Side-chain edits to a minibinder against Naegleria peptidyl-tRNA hydrolase

The target is peptidyl-tRNA hydrolase from Naegleria.

Target sequence: MSENQSTSEPQLPPQANATIDTIVQYIVIRRDLMQPPYSYAIGSIVSQGSHASVSIISESLLIDKDPITLNYVDANAIHQMHTIVLECPSEKQLLSLRDDLDKNQMKYKLWVEQPENIPTSIALKPYPRSLVAKFVKKFKLFK

Starting binder sequence: SDEDYSIDEVIAFIKDLIELYAKRFGEKVQLLASALQYIENKKKRGEPMSIKEALSLIRYVLKEMGIKVEDIKKEFEAFLKRRAAQ

The two are predicted to dock like this:
């Protein structure tokens, strides 16, 4: 039997072929960090998003063995990562996002910069966009 | 213990779970579809994956969907019994 679809093999049920939307990783970073009193340079902003992202990816792969994240970093897919960096106005909106994500049992990392103990950013684990867009649609791209 | 199970049987189990939960969980069923995709890709590439590993992936995804499964192996075995009885 050389074919993977023999004529005797039943067709998959329509539900078994559920469409997987584009896998994206959203990163939300506080815009106000760039203003006094924090006055973060652009490199520091990039560092905050990077910390959050590496942390949730590492936890998802090494501890959880999460299938979505495993697929996201697969050798055949790793060059096609979709990462979307958004801004929120302040700590209040960042922690409100955290609360929404917790309420809906979504996986994410809230990065708290030390030694100052400043919550700076949230990175969600990779998800199909349709599962997560609702949590972040009010935030705009970090420009 | 009783290791006569095949990865194809686990694949059948996941497909059954996708069908079972599609209406109730809507787009969250994509989490199960992701586990199916990962397991099918490993099989296609000839990469080893134990039944225990595959069931652990399913248990993790069900937990993320909000479905608590105390013993995923028992659920799998119950599925196989139902399948054999049809």
């Amino acid at each position: 039997m050389s074919e993977n679809q023999s004529t005797s093999e039943p067709q998959l049920p329509p539900q078994a072929n559920a469409t997987i939307d584009t896998i994206v990783q959203y990163i939300v970073i506080r815009r106000d960090l760039m203003q006094p009193p924090y006055s973060y340079a652009i490199g520091s902003i990039v560092s905050q998003g990077s910390h959050a992202s590496v942390s949730i990816i590492s936890e998802s792969l090494l501890i959880d063995k999460d299938p979505i994240t495993l697929n996201y970093v697969d050798a055949n897919a790793i060059h096609q990562m979709h990462t979307i960096v958004l801004e929120c106005p302040s700590e209040k909106q960042l922690l409100s996002l955290r609360d929404d994500l917790d309420k809906n049992q979504m996986k994410y990392k809230l990065w708290v910069e030390q030694p100052e103990n400043i919550p700076t950013s949230i990175a969600l684990k990779p998800y199909p966009r349709s599962l997560v867009a609702k949590f972040v649609k009010k935030f705009k791209l970090f420009k | 213990s009783d290791e006569d199970y095949s990865i194809d049987e686990v694949i059948a189990f996941i497909k059954d779970l996708i069908e079972l939960y599609a209406k109730r969980f809507g787009e969250k069923v994509q989490l199960l579809a992701s586990a199916l995709q990962y397991i099918e890709n490993k099989k296609k590439r000839g990469e080893p994956m134990s039944i225990k590993e595959a069931l652990s992936l399913i248990r993790y995804v069900l937990k993320e969907m909000g479905i608590k499964v105390e013993d995923i192996k028992k659920e799998f075995e119950a599925f196989l019994k139902r399948r054999a009885a049809q």

All structures and changes in binding described here are computational predictions rather than measurements.

The first variant combines Val29Thr and Met49Leu, and its predicted binding outlook is positive. On the binder's second helix, Val29 has no steady partner, whereas the more polar threonine just grazes target Ala16. Position 49, in a loop, makes no lasting contact with either side chain. These contacts hardly explain the gain, and neither edit can be credited alone. Both enter the running best.

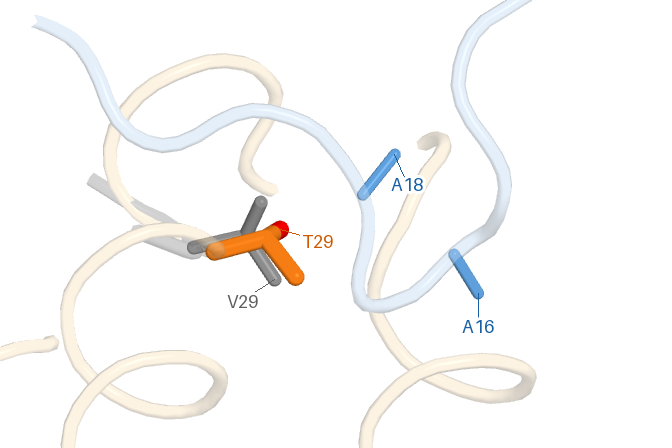
Val29Thr near target Ala16 and Ala18, with the old side chain in gray, the new one in orange and target residues in blue. Throughout, dashed lines are the polar contacts of just the one model drawn; the text follows the consensus of the predictions, so the two can differ.

With Arg45Glu, the binder is expected to bind less avidly. Arg45, on helix 2, forms a salt bridge with target Asp74. Glutamate finds a hydrogen bond to target Asn76 but sets a negative charge beside the aspartate. Trading attraction for repulsion probably outweighs the new bond, and arginine stays.

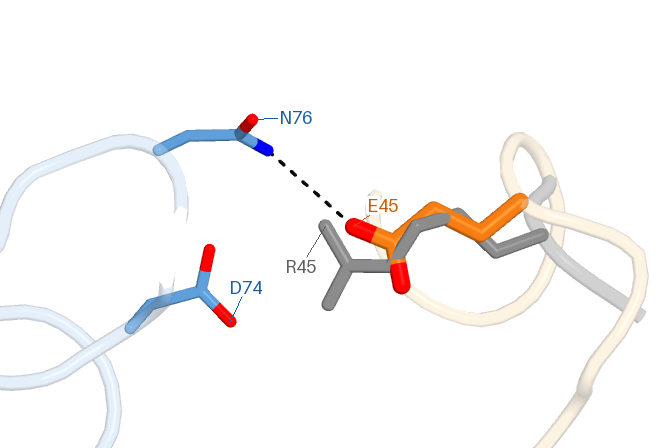
Arg45Glu beside target Asp74 and Asn76.

The computed binding call for Tyr60Arg is a large loss. From helix 3, the tyrosine lies against target Asp64, Asp66 and Pro67. Arginine instead hydrogen-bonds to the Asp64 backbone and leans on target Lys65, which loses its contact with binder Leu57. Acidic as it is, this patch seems better served by a broad ring than by a flexible cation, and Tyr60 is retained.

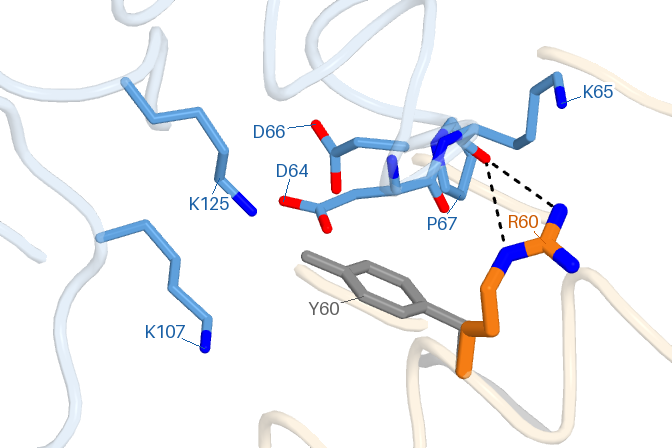
Tyr60Arg with target Asp64, Lys65, Asp66 and Pro67.

Glu27Ile is a predicted loss for binding. The glutamate, on helix 2, only skims target Ser130 and Leu131, while isoleucine rests against target Gln11 and Ser130. Both new partners are polar, so a hydrocarbon side chain may gain little from the closer approach. The edit is dropped.

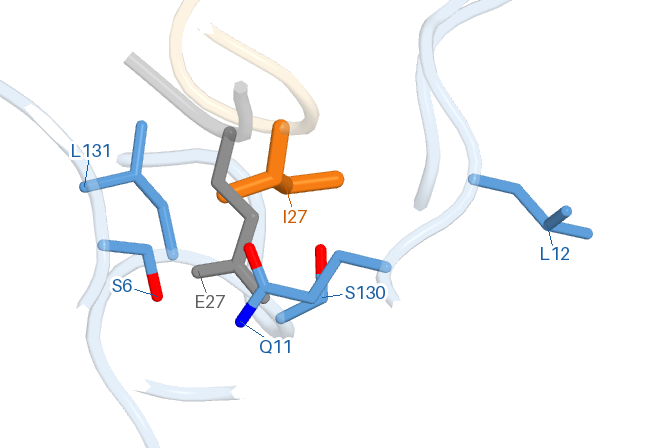
Glu27Ile near target Gln11, Ser130 and Leu131.

For Gln30Lys, the modelled binding outlook is negative. Gln30, on helix 2, fits against target Ile20 and Pro128 and hydrogen-bonds to Ser130 and the backbone of Asp21. Lysine keeps the Ser130 bond and forms a salt bridge with Asp21, but gives up the packing and the backbone bond. Binder Ala33 also leaves Ile20, and binder Gln37 loses its hydrogen bond to target Asn71. A charge pair apparently cannot replace the fit of the amide, which is kept.

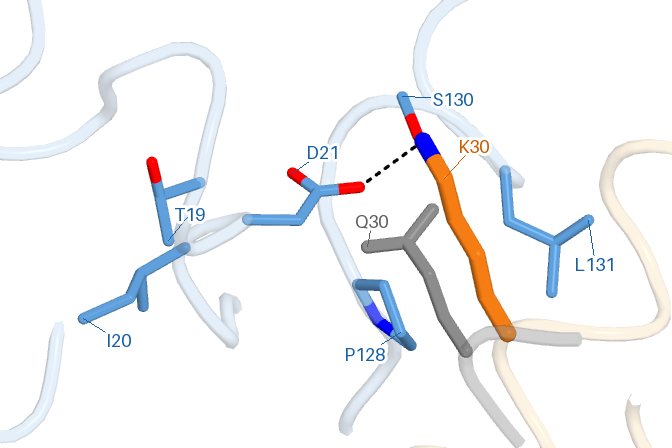
Gln30Lys among target Ile20, Asp21, Pro128 and Ser130.

With Lys28Arg and Leu36Arg, both on helix 2, the binder is predicted to bind far less avidly. Lys28 brushes target Leu131, whereas arginine reaches the backbone of target Asn104 with a hydrogen bond. Position 36 has no steady target contact before or after. The binder shifts, breaking the bond from its Gln30 to the target Asp21 backbone and separating its Ala33 from target Ile20. A charge in place of Leu36 might disturb the binder's own packing, but the edits are not tested separately, and neither is kept.

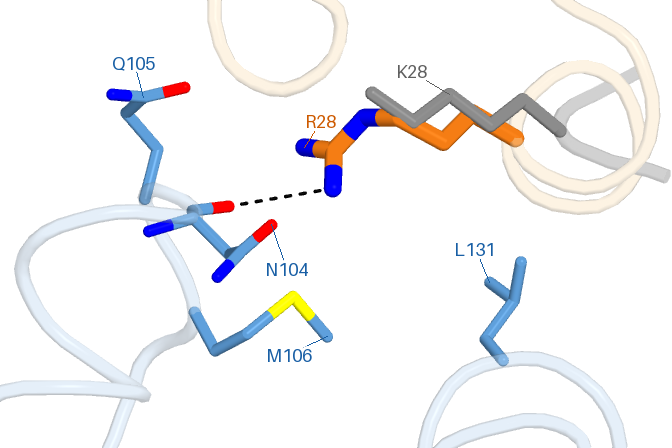
Lys28Arg near target Asn104, Gln105, Met106 and Leu131.

The predicted binding call for Tyr38Gln is a loss. The helix 2 tyrosine rests on target Leu70. Glutamine touches Pro67 and Asn71 of the target as well, and hydrogen-bonds to the latter. Elsewhere, binder Ser34 gains contact with Pro67, while binder Leu57 parts from target Lys65. The ring's broad cover of Leu70 may be worth more than the added partners, and Tyr38 remains.

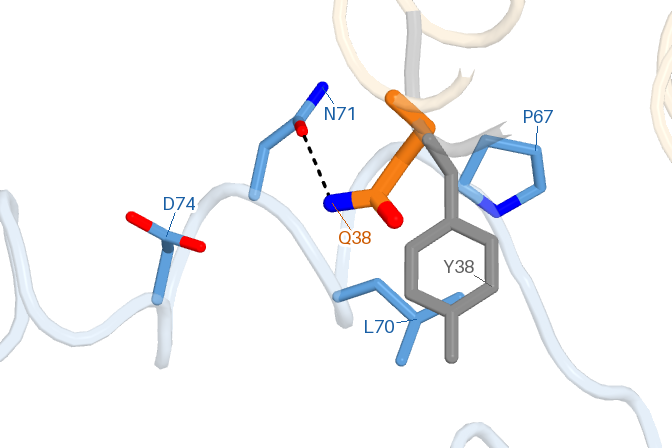
Tyr38Gln with target Pro67, Leu70, Asn71 and Asp74.

Together, Glu27Asn, Ser34Arg and Leu57Phe are a computed loss for binding. Asn27 hydrogen-bonds to target Ser130 and meets Leu131, and on helix 3 Phe57 exchanges target Lys65 for Leu70 while keeping Pro67. Ser34, on helix 2, sits against target Ile68 and bonds through its backbone to Asn71; arginine preserves both contacts and extends to target Ile23 and the Asp21 backbone. However, the binder moves, its Ala33 leaving target Ile20 and its Gln37 losing the Asn71 bond. Added bulk may be unseating the helix, though no single edit can be blamed. All three are discarded.

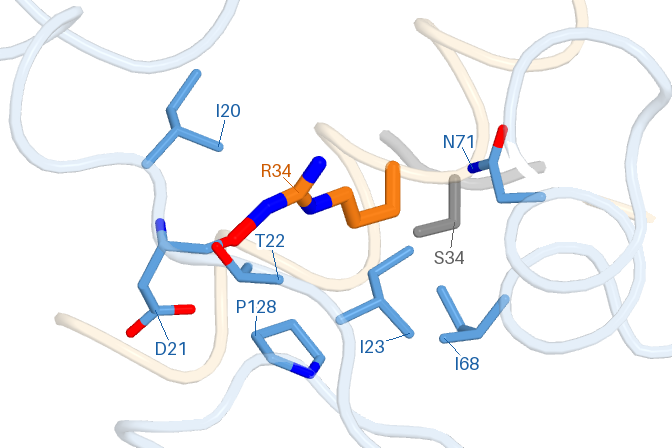
Ser34Arg among target Asp21, Ile23, Ile68 and Asn71.

For Glu27Leu with Val61Tyr, the predicted binding outlook is strongly negative. In the running best, Glu27 lightly touches target Ser130 and Leu131, and Val61 on helix 3 contacts target Pro67. The variant cannot be placed reliably on the target, so its contacts are unknown. A tyrosine may be too large for the space beside Pro67, but that is conjecture. Neither edit goes forward.

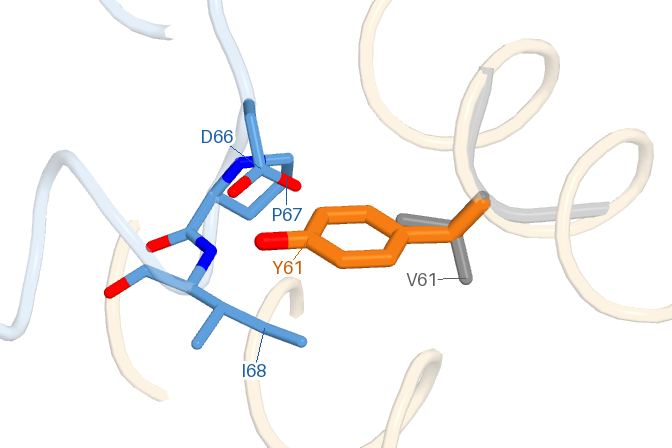
Val61Tyr near target Asp66, Pro67 and Ile68, with the variant laid onto the earlier design's pose.

With Ser34Thr and Tyr38Arg, the binder is expected to hold the target much less avidly. Threonine repeats the serine's contacts with target Ile68 and Asn71. Arginine stays on target Leu70 and adds a hydrogen bond to Asn71 and a salt bridge to Asp74. Yet the binder is displaced, losing the bond from its Gln37 to Asn71 and the contact of its Leu57 with target Lys65. Either branching at position 34 or removal of the ring at 38 could be responsible, and the running best stands.

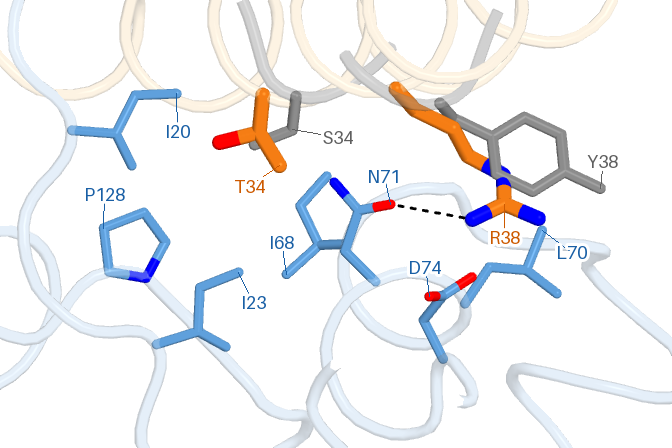
Ser34Thr and Tyr38Arg with target Ile68, Leu70, Asn71 and Asp74.

The modelled binding call for Leu31Tyr is a gain. In the running best, this helix 2 leucine lies against target Ile68 and Leu131. Tyrosine keeps both and also meets target Tyr127, although binder Glu64 loses its hydrogen bond to that residue. The larger aromatic surface plausibly covers this hydrophobic patch well enough to repay the lost bond. Tyr31 joins the running best.

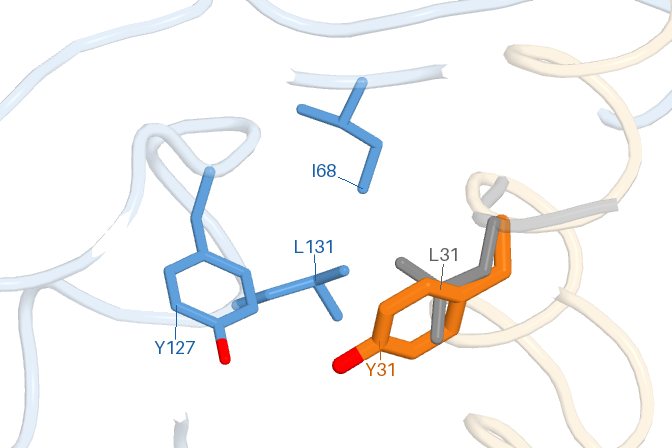
Leu31Tyr with target Ile68, Tyr127 and Leu131.

The combination of Asp16Tyr, Ala22Glu and Lys63Gly is predicted to be binding-neutral. Positions 16 and 22 are on helix 1 and position 63 is on helix 3. None engages the target steadily before or after, which may be why such sizeable chemical changes have little net effect. They are not adopted.

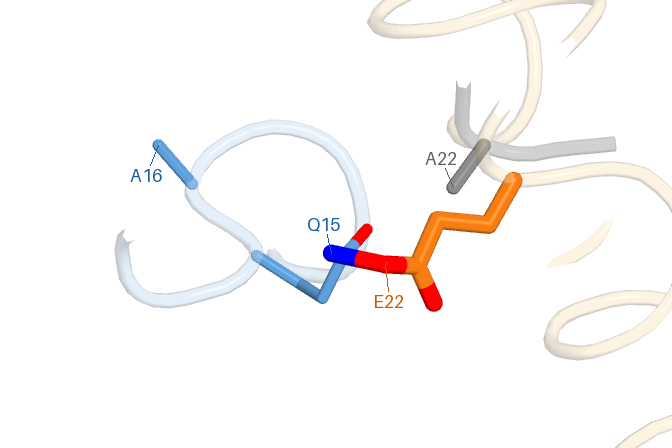
Ala22Glu near target Gln15 and Ala16.

For Lys74Glu, the computed binding outlook is neutral. Neither side chain at this position on binder helix 4 has a lasting target partner, so the charge reversal presumably has nothing at the interface to disturb. The running best keeps its lysine.

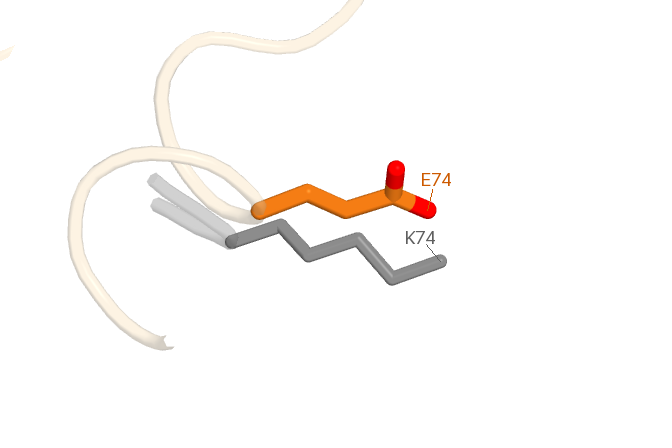
Lys74Glu on the binder, with no target residue close enough to be drawn.

With Ala22Glu alone, the binder is expected to bind much as before. Neither alanine nor glutamate holds a contact with the target, in agreement with the earlier variant containing this edit. Alanine is retained.

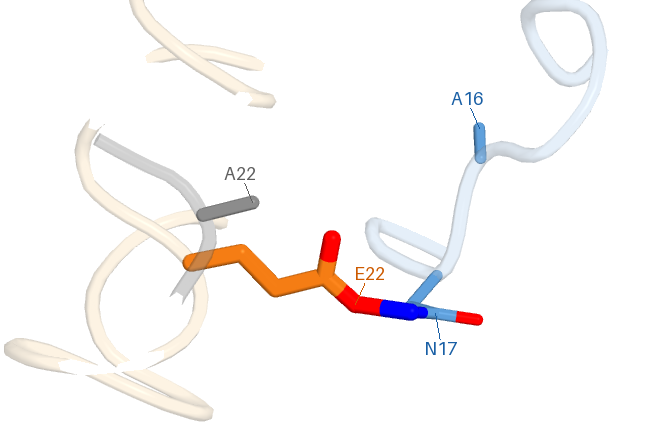
Ala22Glu near target Ala16 and Asn17.

The predicted binding call for Asp16Tyr, Ser34Ala and Val61Ala is a gain. Ala34 preserves the contact with target Ile68 and the backbone hydrogen bond to Asn71, and it also meets target Pro67. Ala61 gives up the valine's contact with that proline, while position 16 still has no steady partner. Removing a hydroxyl at 34 and trimming 61 may let helix 2 settle more comfortably on this nonpolar surface, but the individual contributions are unresolved. All three edits enter the running best.

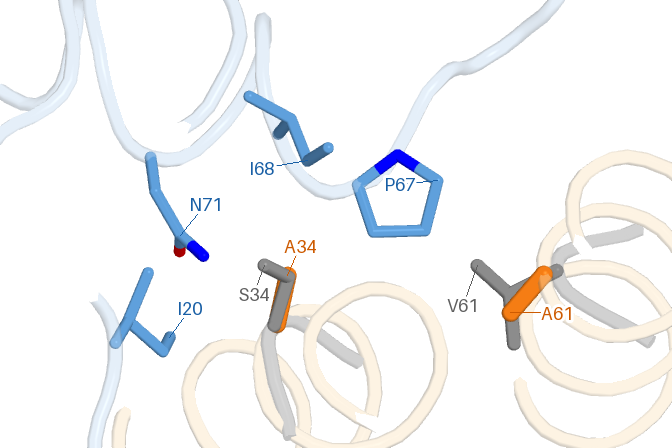
Ser34Ala and Val61Ala with target Ile20, Pro67, Ile68 and Asn71.

Glu64Asp is a modelled loss for binding. Either acid, projecting from binder helix 3, forms a salt bridge with target Lys125 while lying near the like charge of target Asp66. With the shorter one the binder shifts: its Tyr60 gains a hydrogen bond to target Asp64, and its Gln37 loses the one to target Asn71. Glutamate's extra reach may allow the salt bridge without pulling on the rest of the interface, and it stays.

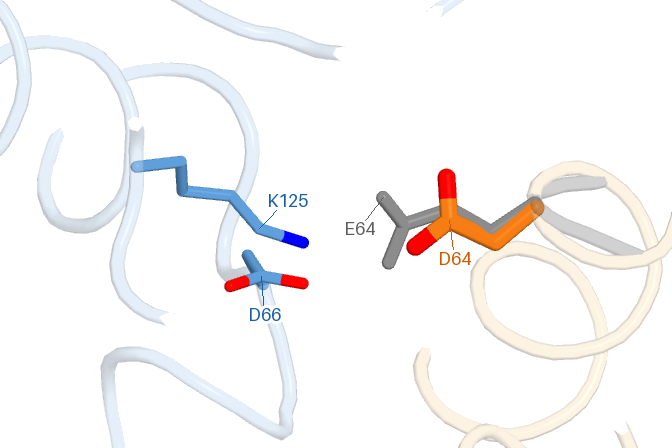
Glu64Asp beside target Asp66 and Lys125, with the old binder laid onto the new pose.

For Lys15Gln with Glu19Ala, the predicted binding outlook is neutral. Binder Lys15 makes only a glancing contact with target Gln15, which the edit removes, and binder position 19 has no steady partner either way. Helix 1 again appears to contribute little directly, and the edits are left out.

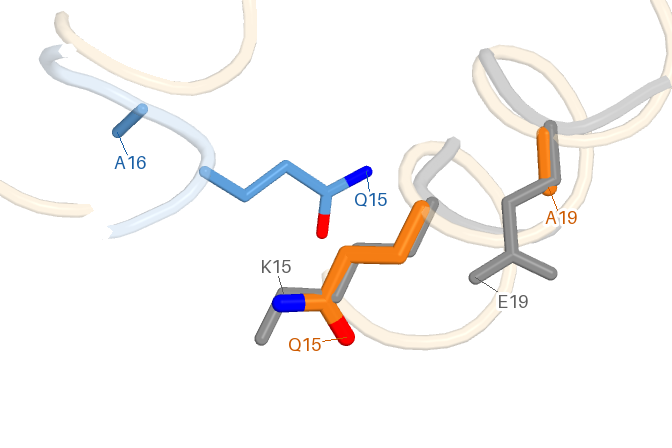
Glu19Ala and Lys15Gln near target Gln15 and Ala16.

With Gln37Leu, Leu57Ile and Tyr60Phe, the binder is predicted to bind far less avidly. On helix 2, Leu37 still touches target Ile20 and Asn71 but cannot make the glutamine's hydrogen bond. Ile57 adds target Leu70 to its Pro67 contact. Phe60 stays against target Asp64 and Asp66 but exchanges Pro67 for Lys107, and the binder changes position. Losing the amide and the hydroxyl may remove groups that help to orient it, although their effects cannot be separated from that of Ile57. The running best is unchanged.

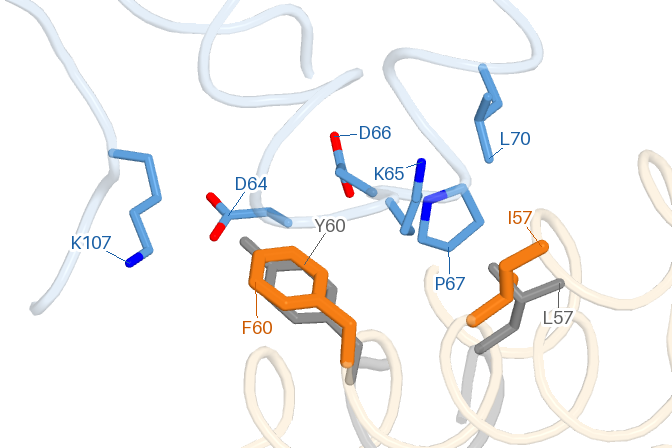
Tyr60Phe and Leu57Ile with target Asp64, Asp66, Pro67, Leu70 and Lys107.

Ala34Tyr with Glu40Gln is an expected loss for binding. The tyrosine leaves target Pro67, spreads across Ile20, Ile23, Ile68, Asn71 and Pro128, and adds a hydrogen bond to the target Asp21 backbone. Further along helix 2, Gln40 grazes target Pro13, whereas glutamate has no steady partner. The binder shifts, bringing its Leu57 against target Lys65 and loosening the packing of its Gln37 against Asn71. The ring may win its contacts at the cost of the helix's seating, though Gln40 could contribute. Neither edit is kept.

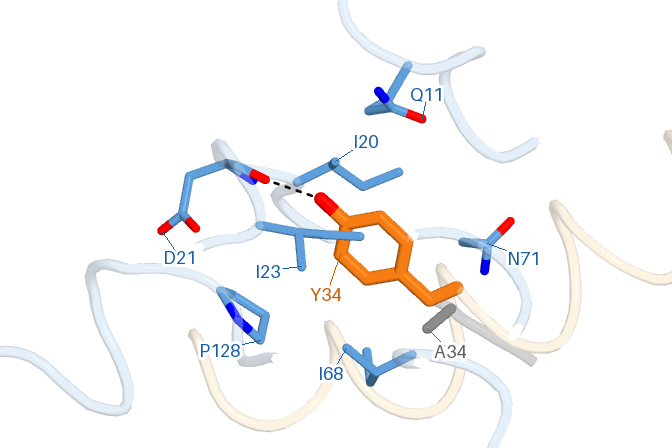
Ala34Tyr among target Ile20, Asp21, Ile23, Ile68, Asn71 and Pro128.

The best design overall carries Asp16Tyr, Val29Thr, Leu31Tyr, Ser34Ala, Met49Leu and Val61Ala. Its predicted binding is far better than that of the starting design, and its interface is modelled with confidence.

Final binder sequence: SDEDYSIDEVIAFIKYLIELYAKRFGEKTQYLAAALQYIENKKKRGEPLSIKEALSLIRYALKEMGIKVEDIKKEFEAFLKRRAAQ

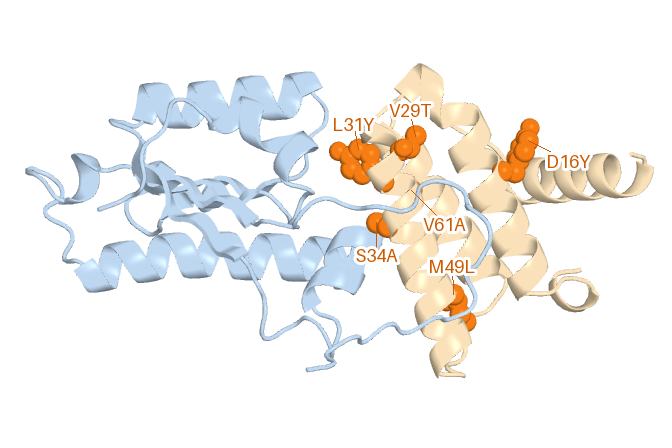
The whole final complex, with the target in pale blue, the binder in pale orange and side chains that differ from the start as orange spheres.

The predictions favor an interface carried by binder helix 2 and supported by helix 3. On helix 2, they favor a tyrosine at 31 over target Ile68, Tyr127 and Leu131, and another at 38 over target Leu70. Between these, small alanines at 33, 34 and 35 lie close against the target's Ile20, Pro67 and Ile68. Neutral amides appear to fix the orientation, with binder Gln30 bonding to target Ser130 and the Asp21 backbone, and binder Gln37 to target Asn71. On helix 3, Leu57 and Tyr60 share target Pro67. Long charged side chains complete the site, binder Arg45 pairing with target Asp74 and binder Glu64 with target Lys125.

The predictions disfavor reversing the charge at binder position 45, shortening the acid at 64, placing lysine at 30 or isoleucine at 27, and exchanging the rings at 38 and 60 for flexible polar side chains. Every variant with a residue larger than serine at 34 also fares worse, though always in company with other edits, while the variants confined to helix 1 or helix 4 change little. Added contacts do not improve predicted binding in any variant that shifts the binder, so the favored edits are those that refine the fit while leaving helix 2 seated.